Mutating a minibinder against a DUF1549 domain-containing protein

An arginine projected from a helix of the target, a DUF1549 domain-containing protein from Bythopirellula. Beside it lay a patch of leucines and a phenylalanine, and beyond that a loop rich in glycine and glutamine. This was the site for a 92-residue minibinder. Every structure here, and every effect on binding, came from a prediction model's assessment of the interface rather than from measurement.

The target sequence: MVALLCFCILPTNGQQSIGPDTQQGRQLSLKQQLTLGLKAVTPSDKEFIDLVVLRVEQGKLPRSLVDSTFLWARQRADAKSYSRSLRPMVYFKPGLIARTKKLHIEL

The starting binder: DEDEIEEEIEEKLKKKRKSLLFEAKAGDKTNYLYIQAKRKGKKFKAEVWFLDSNGSAYFAELKDFKELVKEVKKIFKYLSPDPDSYTIFVEE

Co-folded model of the target and the binder:
Amino acid sequence: MVALLCFCILPTNGQQSIGPDTQQGRQLSLKQQLTLGLKAVTPSDKEFIDLVVLRVEQGKLPRSLVDSTFLWARQRADAKSYSRSLRPMVYFKPGLIARTKKLHIEL
Amino acid sequence: DEDEIEEEIEEKLKKKRKSLLFEAKAGDKTNYLYIQAKRKGKKFKAEVWFLDSNGSAYFAELKDFKELVKEVKKIFKYLSPDPDSYTIFVEE
């Protein structure tokens, strides 16, 4: 628990951020990450993302499990040059549900 | 070890491979650097995701392979300075 460094919402000296700080990209919240990266377009997609974000904020769902499932879903959706690419949400939601059930984590 | 990273990116992504994932673990923390590249004719597009265990995500879109290599080299420094383990996954 090292919230001390992030306690004061860093006074935006901006150059010494915890993560990458380059001109080519941007920082995203978990909600933004999941919305953009899973190509969430339907109300159902967005409702599931909101649930996931809430459970991570409550400490009930490990962020690492969400991140690993997110990357897996993106790789799965982008499989093979010929095959139809599906939206990553098609894999993310069932994948996360299955993984949380195996770990006895309630969504 | 940045020269090795450049070689990995060029070797793994030049040959029409679709993605490259670096996973670094240190204690109970895991950070990811994920690169997805697409080539359609002469058009090139890549997405770079950096996901850290502290709850932040970084996203960049690149349209040039040399810029992709530069961006990844800059981001790689945040992955872990001294990981317990370091793994590279490549999608075929």
């Amino acid at each position: 628990m090292v919230a001390l460094l992030c306690f004061c919402i860093l006074p935006t000296n901006g150059q010494q951020s915890i993560g990458p700080d380059t001109q080519q990209g941007r920082q995203l919240s978990l909600k933004q990450q999941l919305t953009l990266g899973l190509k969430a377009v339907t109300p159902s997609d967005k409702e599931f993302i909101d649930l996931v974000v809430l459970r991570v904020e409550q400490g009930k769902l490990p962020r690492s499990l969400v991140d690993s499932t997110f990357l897996w879903a993106r790789q799965r959706a982008d499989a093979k040059s010929y095959s139809r690419s599906l939206r990553p949400m098609v894999y993310f939601k069932p994948g996360l549900i299955a993984r949380t059930k195996k770990l006895h984590i309630e969504l | 070890d940045e020269d090795e990273i450049e070689e990995e990116i060029e070797e793994k992504l030049k040959k029409k491979r679709k993605s490259l994932l670096f996973e670094a673990k240190a204690g109970d923390k895991t950070n990811y650097l994920y690169i997805q590249a697409k080539r359609k004719g002469k058009k090139f597009k890549a997405e770079v995701w950096f996901l850290d265990s502290n709850g932040s995500a970084y996203f960049a879109e690149l349209k040039d392979f040399k810029e992709l290599v530069k961006e990844v080299k800059k981001i790689f420094k945040y992955l872990s300075p001294d990981p317990d383990s370091y793994t590279i996954f490549v999608e075929e």

At the start, the binder's sheet lay across the target's helices. Binder E47 paired with the arginine, R74, while binder W49 and L51 rested against the patch around target F70. Strand 4 of the binder made backbone hydrogen bonds to target R26 and L28, and helix 2 approached the target loop around P20 and T22. A script chose the mutations, which always refer to binder residues, and each mutant was built on the running best and compared with it.

L51R + A57L + K74N was a poorer predicted binder than the start. On strand 3, L51 had nestled against target Q33, D67, F70 and L71. Arginine traded that packing for a salt bridge to D67 and a position close to the like-charged R63. L57 added contact with target L28, N74 let go of target T22, and the binder moved. Putting a charge on a greasy patch was a plausible cost, though not an isolated one.

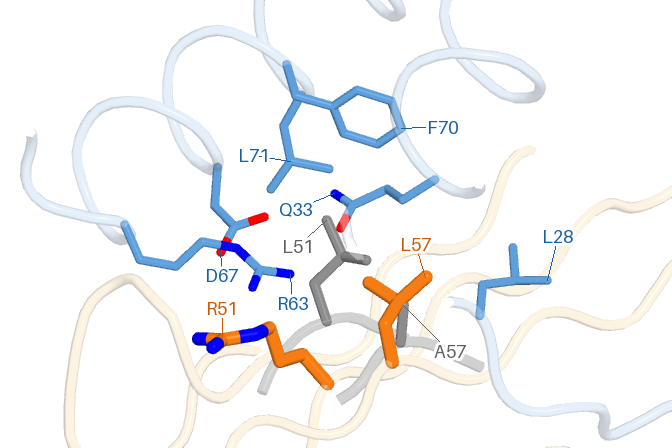
A57L and L51R near target L28, Q33, R63, D67, F70 and L71, with old side chains gray, new ones orange and target residues blue. In every panel, a dashed line is a polar contact in that particular model; some don't hold up in repeat predictions, and the text doesn't count them.

With A57T + K74S, computed binding went up. On strand 4, threonine kept alanine's backbone pairing with target L28, added side-chain contact there, and hydrogen-bonded to target Q33 and R63. On helix 2, serine gave up lysine's contact with target T22, and the binder settled a little differently. A small hydroxyl-bearing residue seemed to suit the polar rim, although the credit belonged to the pair. Both were carried forward.

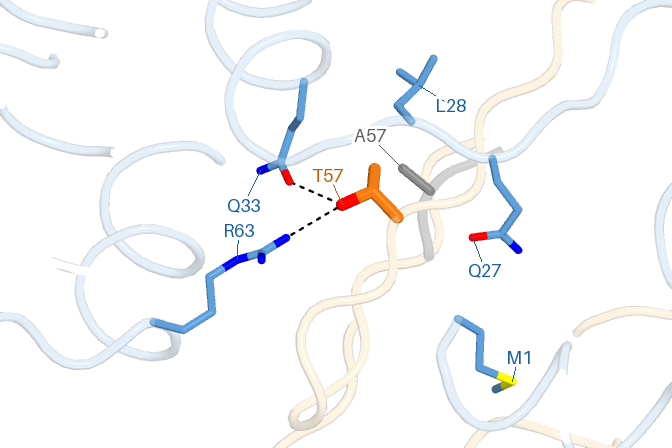
A57T beside target Q27, L28, Q33 and R63.

L51F + E71P was strongly disfavored by the calculation, and the model could no longer place the binder reliably. L51 had fitted against target D67, F70 and L71, while binder E71 had no consistent partner. The ring may have been too bulky, or proline, which lacks a backbone NH, may have disrupted helix 2.

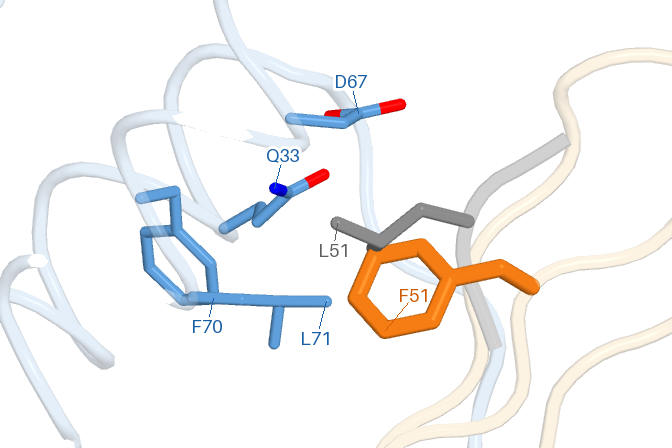
L51F with target Q33, D67, F70 and L71.

For E47Y + L79N, the predicted effect was negative. E47, on strand 3, had formed the salt bridge with target R74, and tyrosine found nothing lasting in its place. Position 79 on helix 2 stayed away from the target either way. The lost charge pair was the likelier cause, though asparagine could also have unsettled the helix.

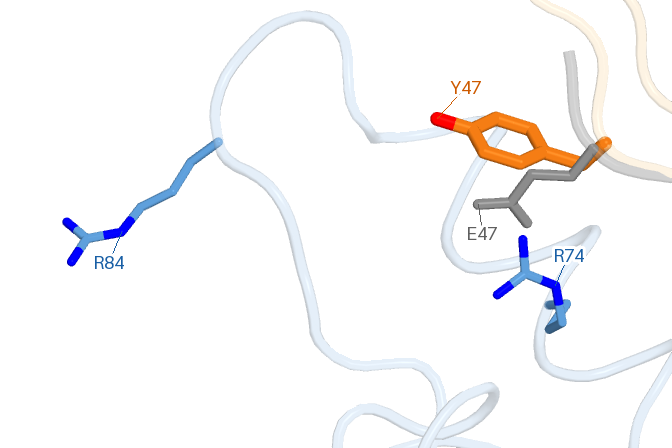
E47Y near target R74 and R84.

K18Q + F59L + E71D sent computed binding sharply down, leaving no trustworthy arrangement to inspect. K18, on strand 1, had touched target D78. F59 had anchored strand 4, its backbone bonded to target R26 and its ring against L28 and L36. Leucine may have filled that space too poorly, but the three mutations could not be separated.

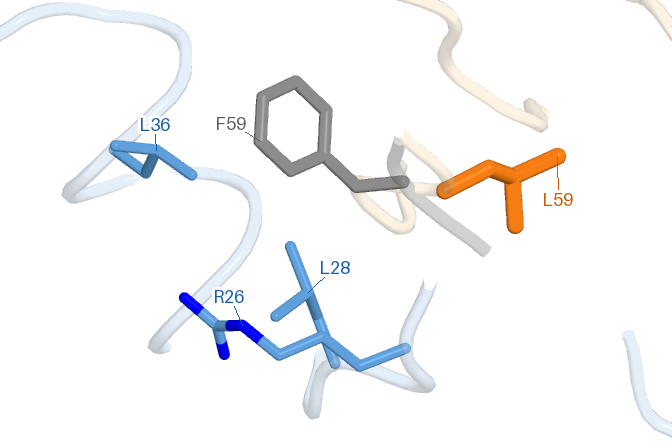
F59L, laid onto the earlier design's pose, with target R26, L28 and L36.

D52L + Y58W left predicted binding essentially unchanged. Position 52 only grazed target D67 with either side chain. On strand 4, Y58 had lain against target P20, G25 and R26, and the larger tryptophan left G25 but spread to I18, T22 and Q27. Meanwhile binder L51 lost touch with target F70. Wider loop coverage brought no net gain here, and neither mutation was kept.

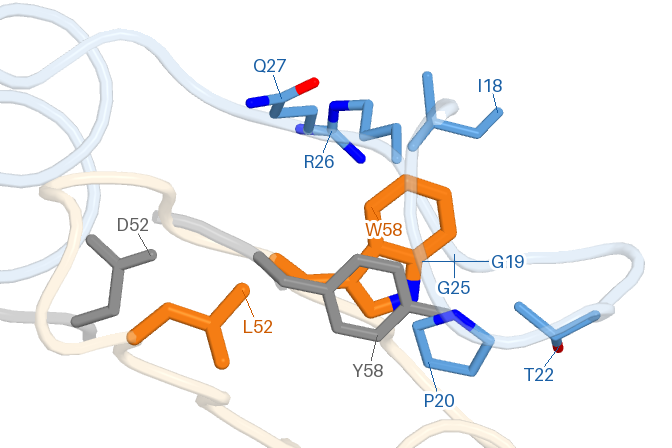
Y58W and D52L, with target I18, P20, T22, G25, R26 and Q27.

D52N + F59M was a far poorer predicted binder, with no dependable placement on the target. D52 had been marginal at the interface, and leucine there had just been tolerated. Suspicion therefore fell on position 59, where flexible methionine may have been a weak substitute for a flat ring against target L28 and L36.

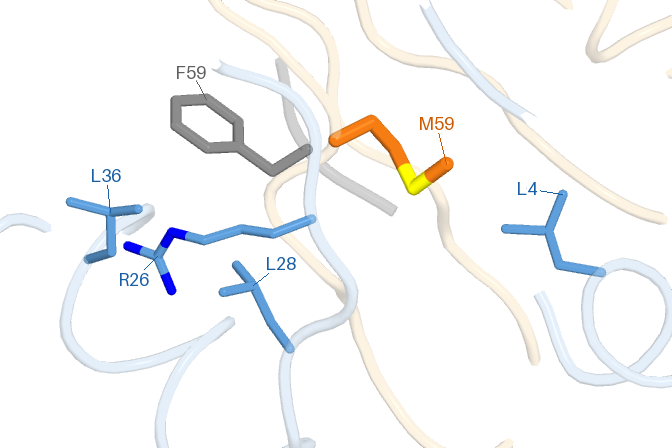
F59M, laid onto the earlier design's pose, near target R26, L28 and L36.

Computed binding went down with T57W + Y78I. Tryptophan kept the backbone pairing with target L28 but lost threonine's hydrogen bond to R63, reaching across to D67 and L71. The binder shifted, and its L51 came away from target F70 and L71, which suggested crowding. On helix 2, isoleucine touched target G19 and P20 where tyrosine had touched I18.

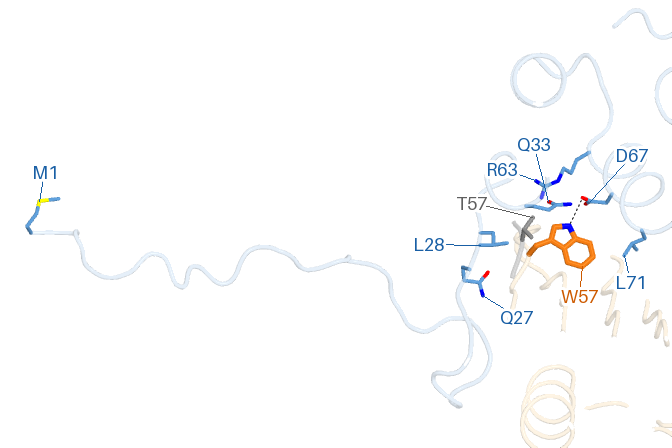
T57W among target L28, Q33, R63, D67 and L71.

The predicted effect of G55L + L62T + E92Y was strongly negative, and no reliable complex emerged. G55, on strand 4, had hydrogen-bonded through its backbone to target R63, whereas L62 and the terminal E92 had only skimmed the target. Glycine allows backbone angles that leucine resists, which offered one possible explanation.

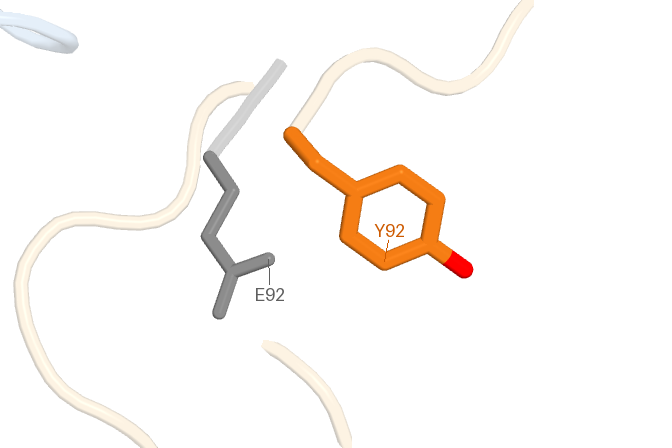
E92Y, laid onto the earlier design's pose, with no target residue close enough to draw.

F50W + L51Y was also heavily disfavored by the calculation, which found no convincing fit. Binder F50 had held no regular contact, while its neighbor L51 had sat against target D67, F70 and L71. A second failure with an aromatic at 51 suggested limited room there, although tryptophan at 50 could have contributed.

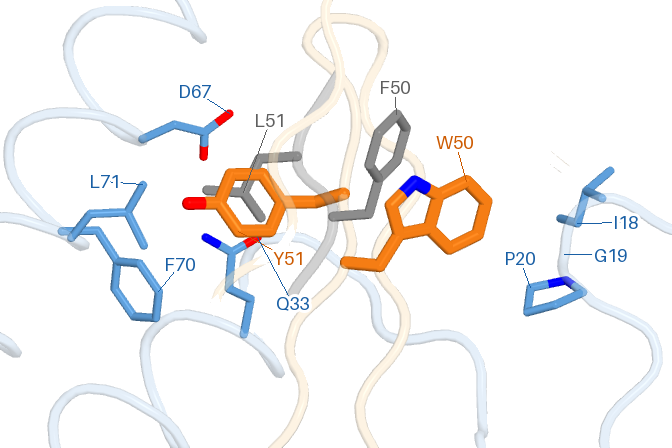
L51Y and F50W, with target I18, G19, P20, D67, F70 and L71.

Y58Q + E67N made no appreciable difference to computed binding, and was not kept. Glutamine merely brushed target R26 and Q27, giving up the tyrosine's packing along the loop, and binder position 67 on helix 2 stayed out of contact. The binder moved, and its S56 gained a hydrogen bond to target Q27. Evidently the ring at 58 was dispensable in this setting.

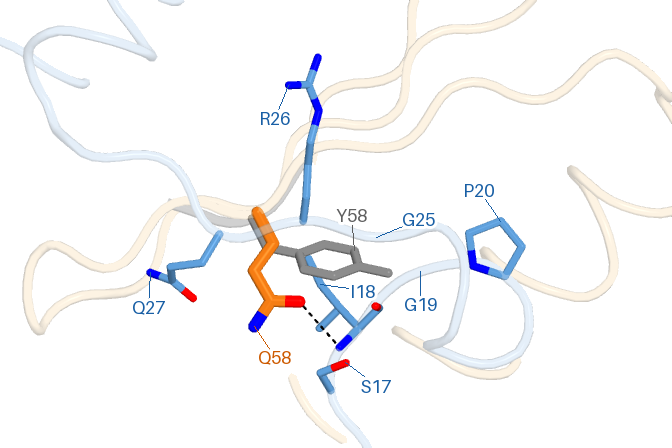
Y58Q near target P20, G25, R26 and Q27.

F50L + Y58W was a better predicted binder. Neither residue at 50 held a persistent contact, while W58 lay against target I18, R26 and Q27. The binder repositioned, gaining the bond from S56 to target Q27 but losing some packing on target F70 and R74. Since Y58W had been neutral alongside D52L, its partner seemed to matter; perhaps the smaller leucine made room for the indole or the loop. The pair joined the running best.

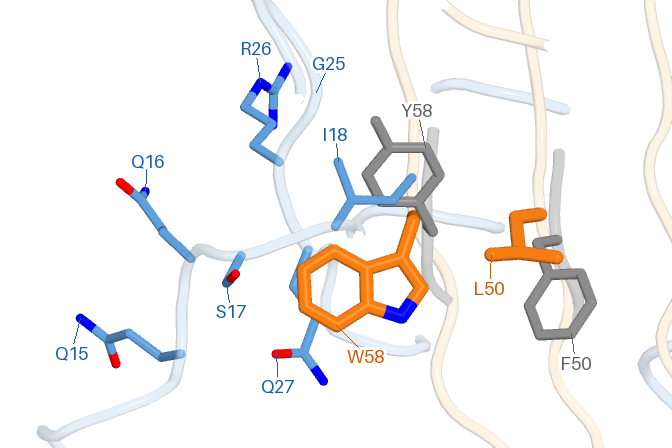
Y58W and F50L, with target I18, G25, R26 and Q27.

L50Q + E71D lowered computed binding. Glutamine at 50 scarcely reached target I18. Binder E71 had by now acquired a hydrogen bond to target T22, and the shorter aspartate lost it, simply resting against P20 and T22. Either the reduced reach or a polar residue in place of leucine could have been responsible.

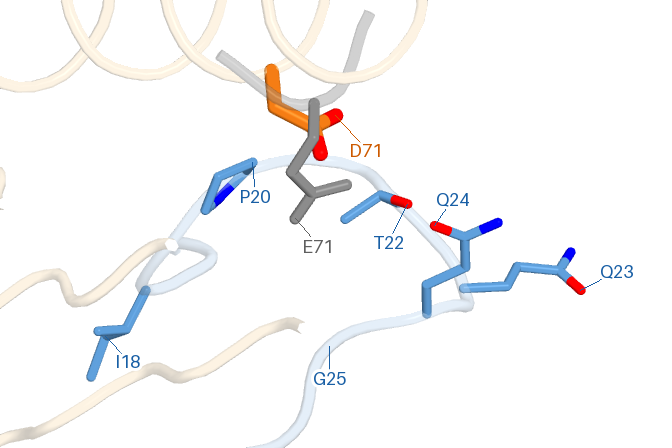
E71D beside target P20, T22, Q23, Q24 and G25.

I75Y + L79I + E91H was favored by the calculation. On helix 2, I75 had made no sustained contact, but tyrosine reached target P20 and T22 and hydrogen-bonded to T22. I79 stayed off the interface, and H91, on strand 5, loosened its contact with target Q75. Binder L51 also regained target F70. A ring to cover proline and a hydroxyl for threonine made tyrosine the likeliest contributor, though it was never tested alone. All three were carried forward.

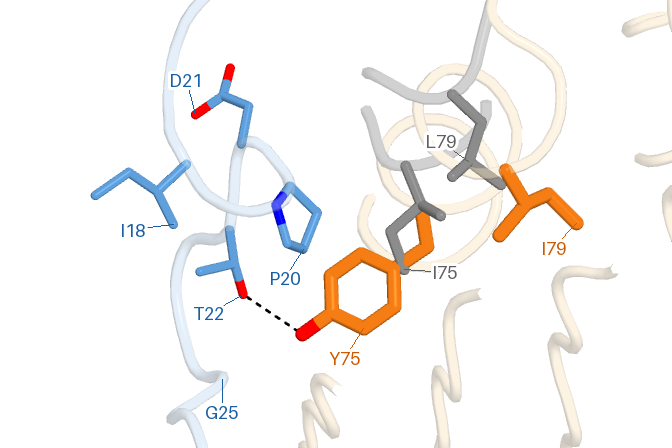
I75Y and L79I, with target I18, P20, D21, T22 and G25.

With E47W + Y78M, the predicted effect was negative. Tryptophan, like tyrosine before it, forfeited the salt bridge to target R74 without a replacement. Binder Y78 had covered target G19 and P20 and hydrogen-bonded to the backbone of I18, whereas methionine retained only G19. Both mutations removed polar interactions, and either could have explained the drop.

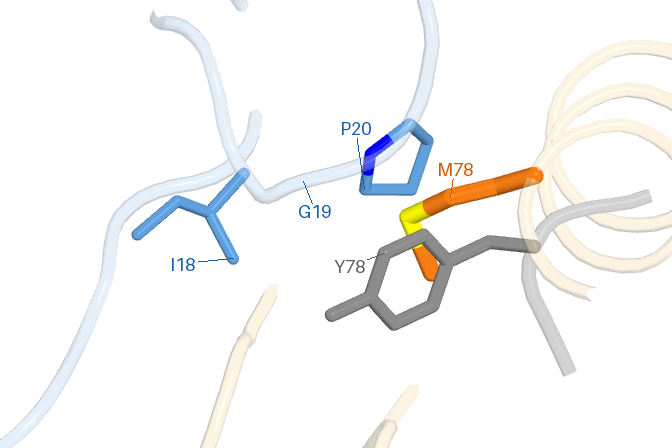
Y78M against target I18, G19 and P20.

S19T + Q36E + K42D left computed binding about level, and was set aside. On strand 2, binder Q36 had hydrogen-bonded to target R74. Glutamate turned this into a salt bridge but also sat close to the negative target D78, so attraction and repulsion may have cancelled. T19, on strand 1, gained contact with D78, and loop position 42 remained clear of the target.

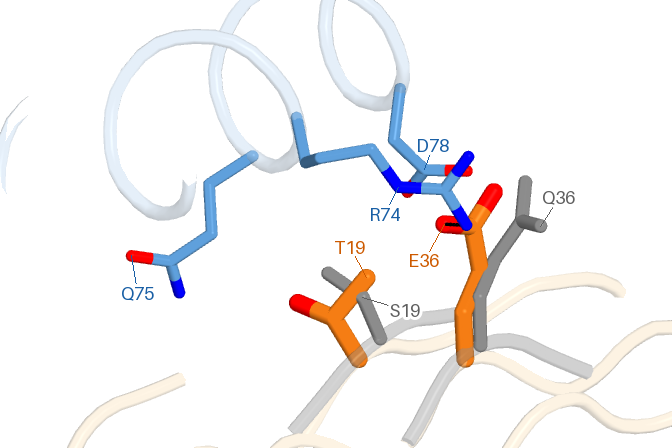
Q36E and S19T near target R74, Q75 and D78.

L51V + F59M + L62Q was a poorer predicted binder. Valine kept target D67 and L71 but fell short of Q33 and F70. M59 preserved the backbone bond to target R26 and contact with L28, yet lost L36, and Q62 released target Q24. The binder also shifted. Thinner packing across the hydrophobic patch was a reasonable reading.

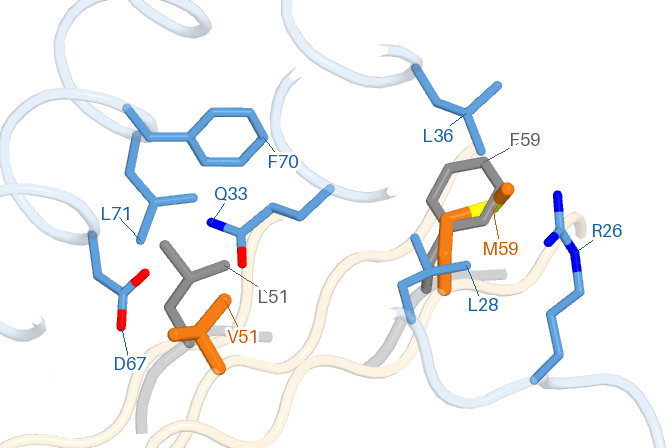
F59M and L51V, with target L28, Q33, L36, D67, F70 and L71.

Q36M + A60W + E71V had a neutral predicted effect, and the running best stood. Methionine dropped the hydrogen bond to target R74. Valine still touched target T22 but lost glutamate's hydrogen bonds to it and to the backbone of Q23, Q24 and G25. On strand 4, where alanine had hardly reached the loop, W60 bonded to T22 and leaned on G25, possibly making up the loss.

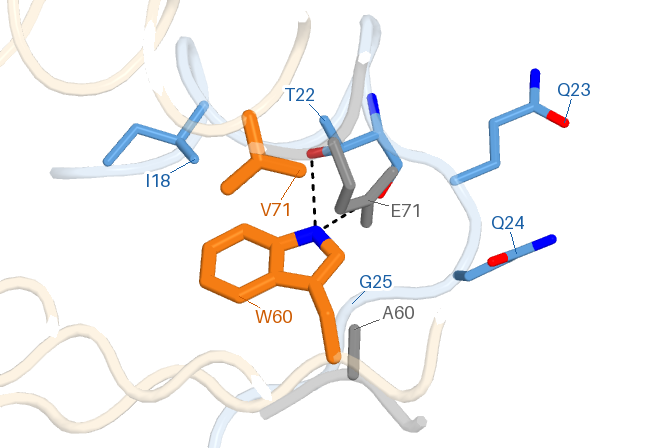
A60W and E71V along target T22, Q23, Q24 and G25.

The overall best therefore combined F50L + A57T + Y58W + K74S + I75Y + L79I + E91H. It was a far better predicted binder than the start, and its interface was modelled with confidence.

The final sequence: DEDEIEEEIEEKLKKKRKSLLFEAKAGDKTNYLYIQAKRKGKKFKAEVWLLDSNGSTWFAELKDFKELVKEVKSYFKYISPDPDSYTIFVHE

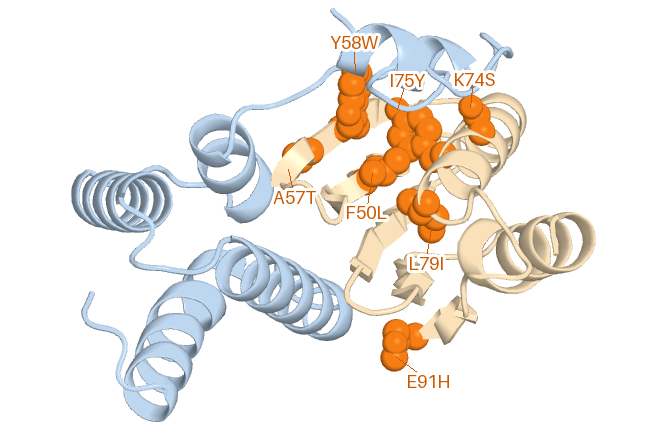
The whole final complex, with the target pale blue, the binder pale orange and side chains that differ from the start as orange spheres.

Taken together, the predictions favored a hydrophobic center of closely matched size. Binder W49, never mutated, lay against target L28, L36 and F70, supported by leucine at 51 and phenylalanine at 59. Strand 4 paired with the backbone of target R26 and L28, with glycine at 55 and a small polar threonine at 57 facing target R63. Target R74 was best met by glutamate at binder 47, while binder 36 was more forgiving. Along the target's loop, the calculation favored tyrosines at binder 75 and 78, combining packing with hydrogen bonds, and tryptophan at 58 together with leucine at 50. Glutamate at binder 71 bonded to that loop but could be replaced by valine when W60 and M36 came with it.

The predictions argued against charged, aromatic or smaller residues at binder 51, losing the ring at 59, bulk at 55 or 57, aromatics at 47, and proline or aspartate at 71. Because every mutant carried several mutations, these preferences remained inferences, and real binding was untested.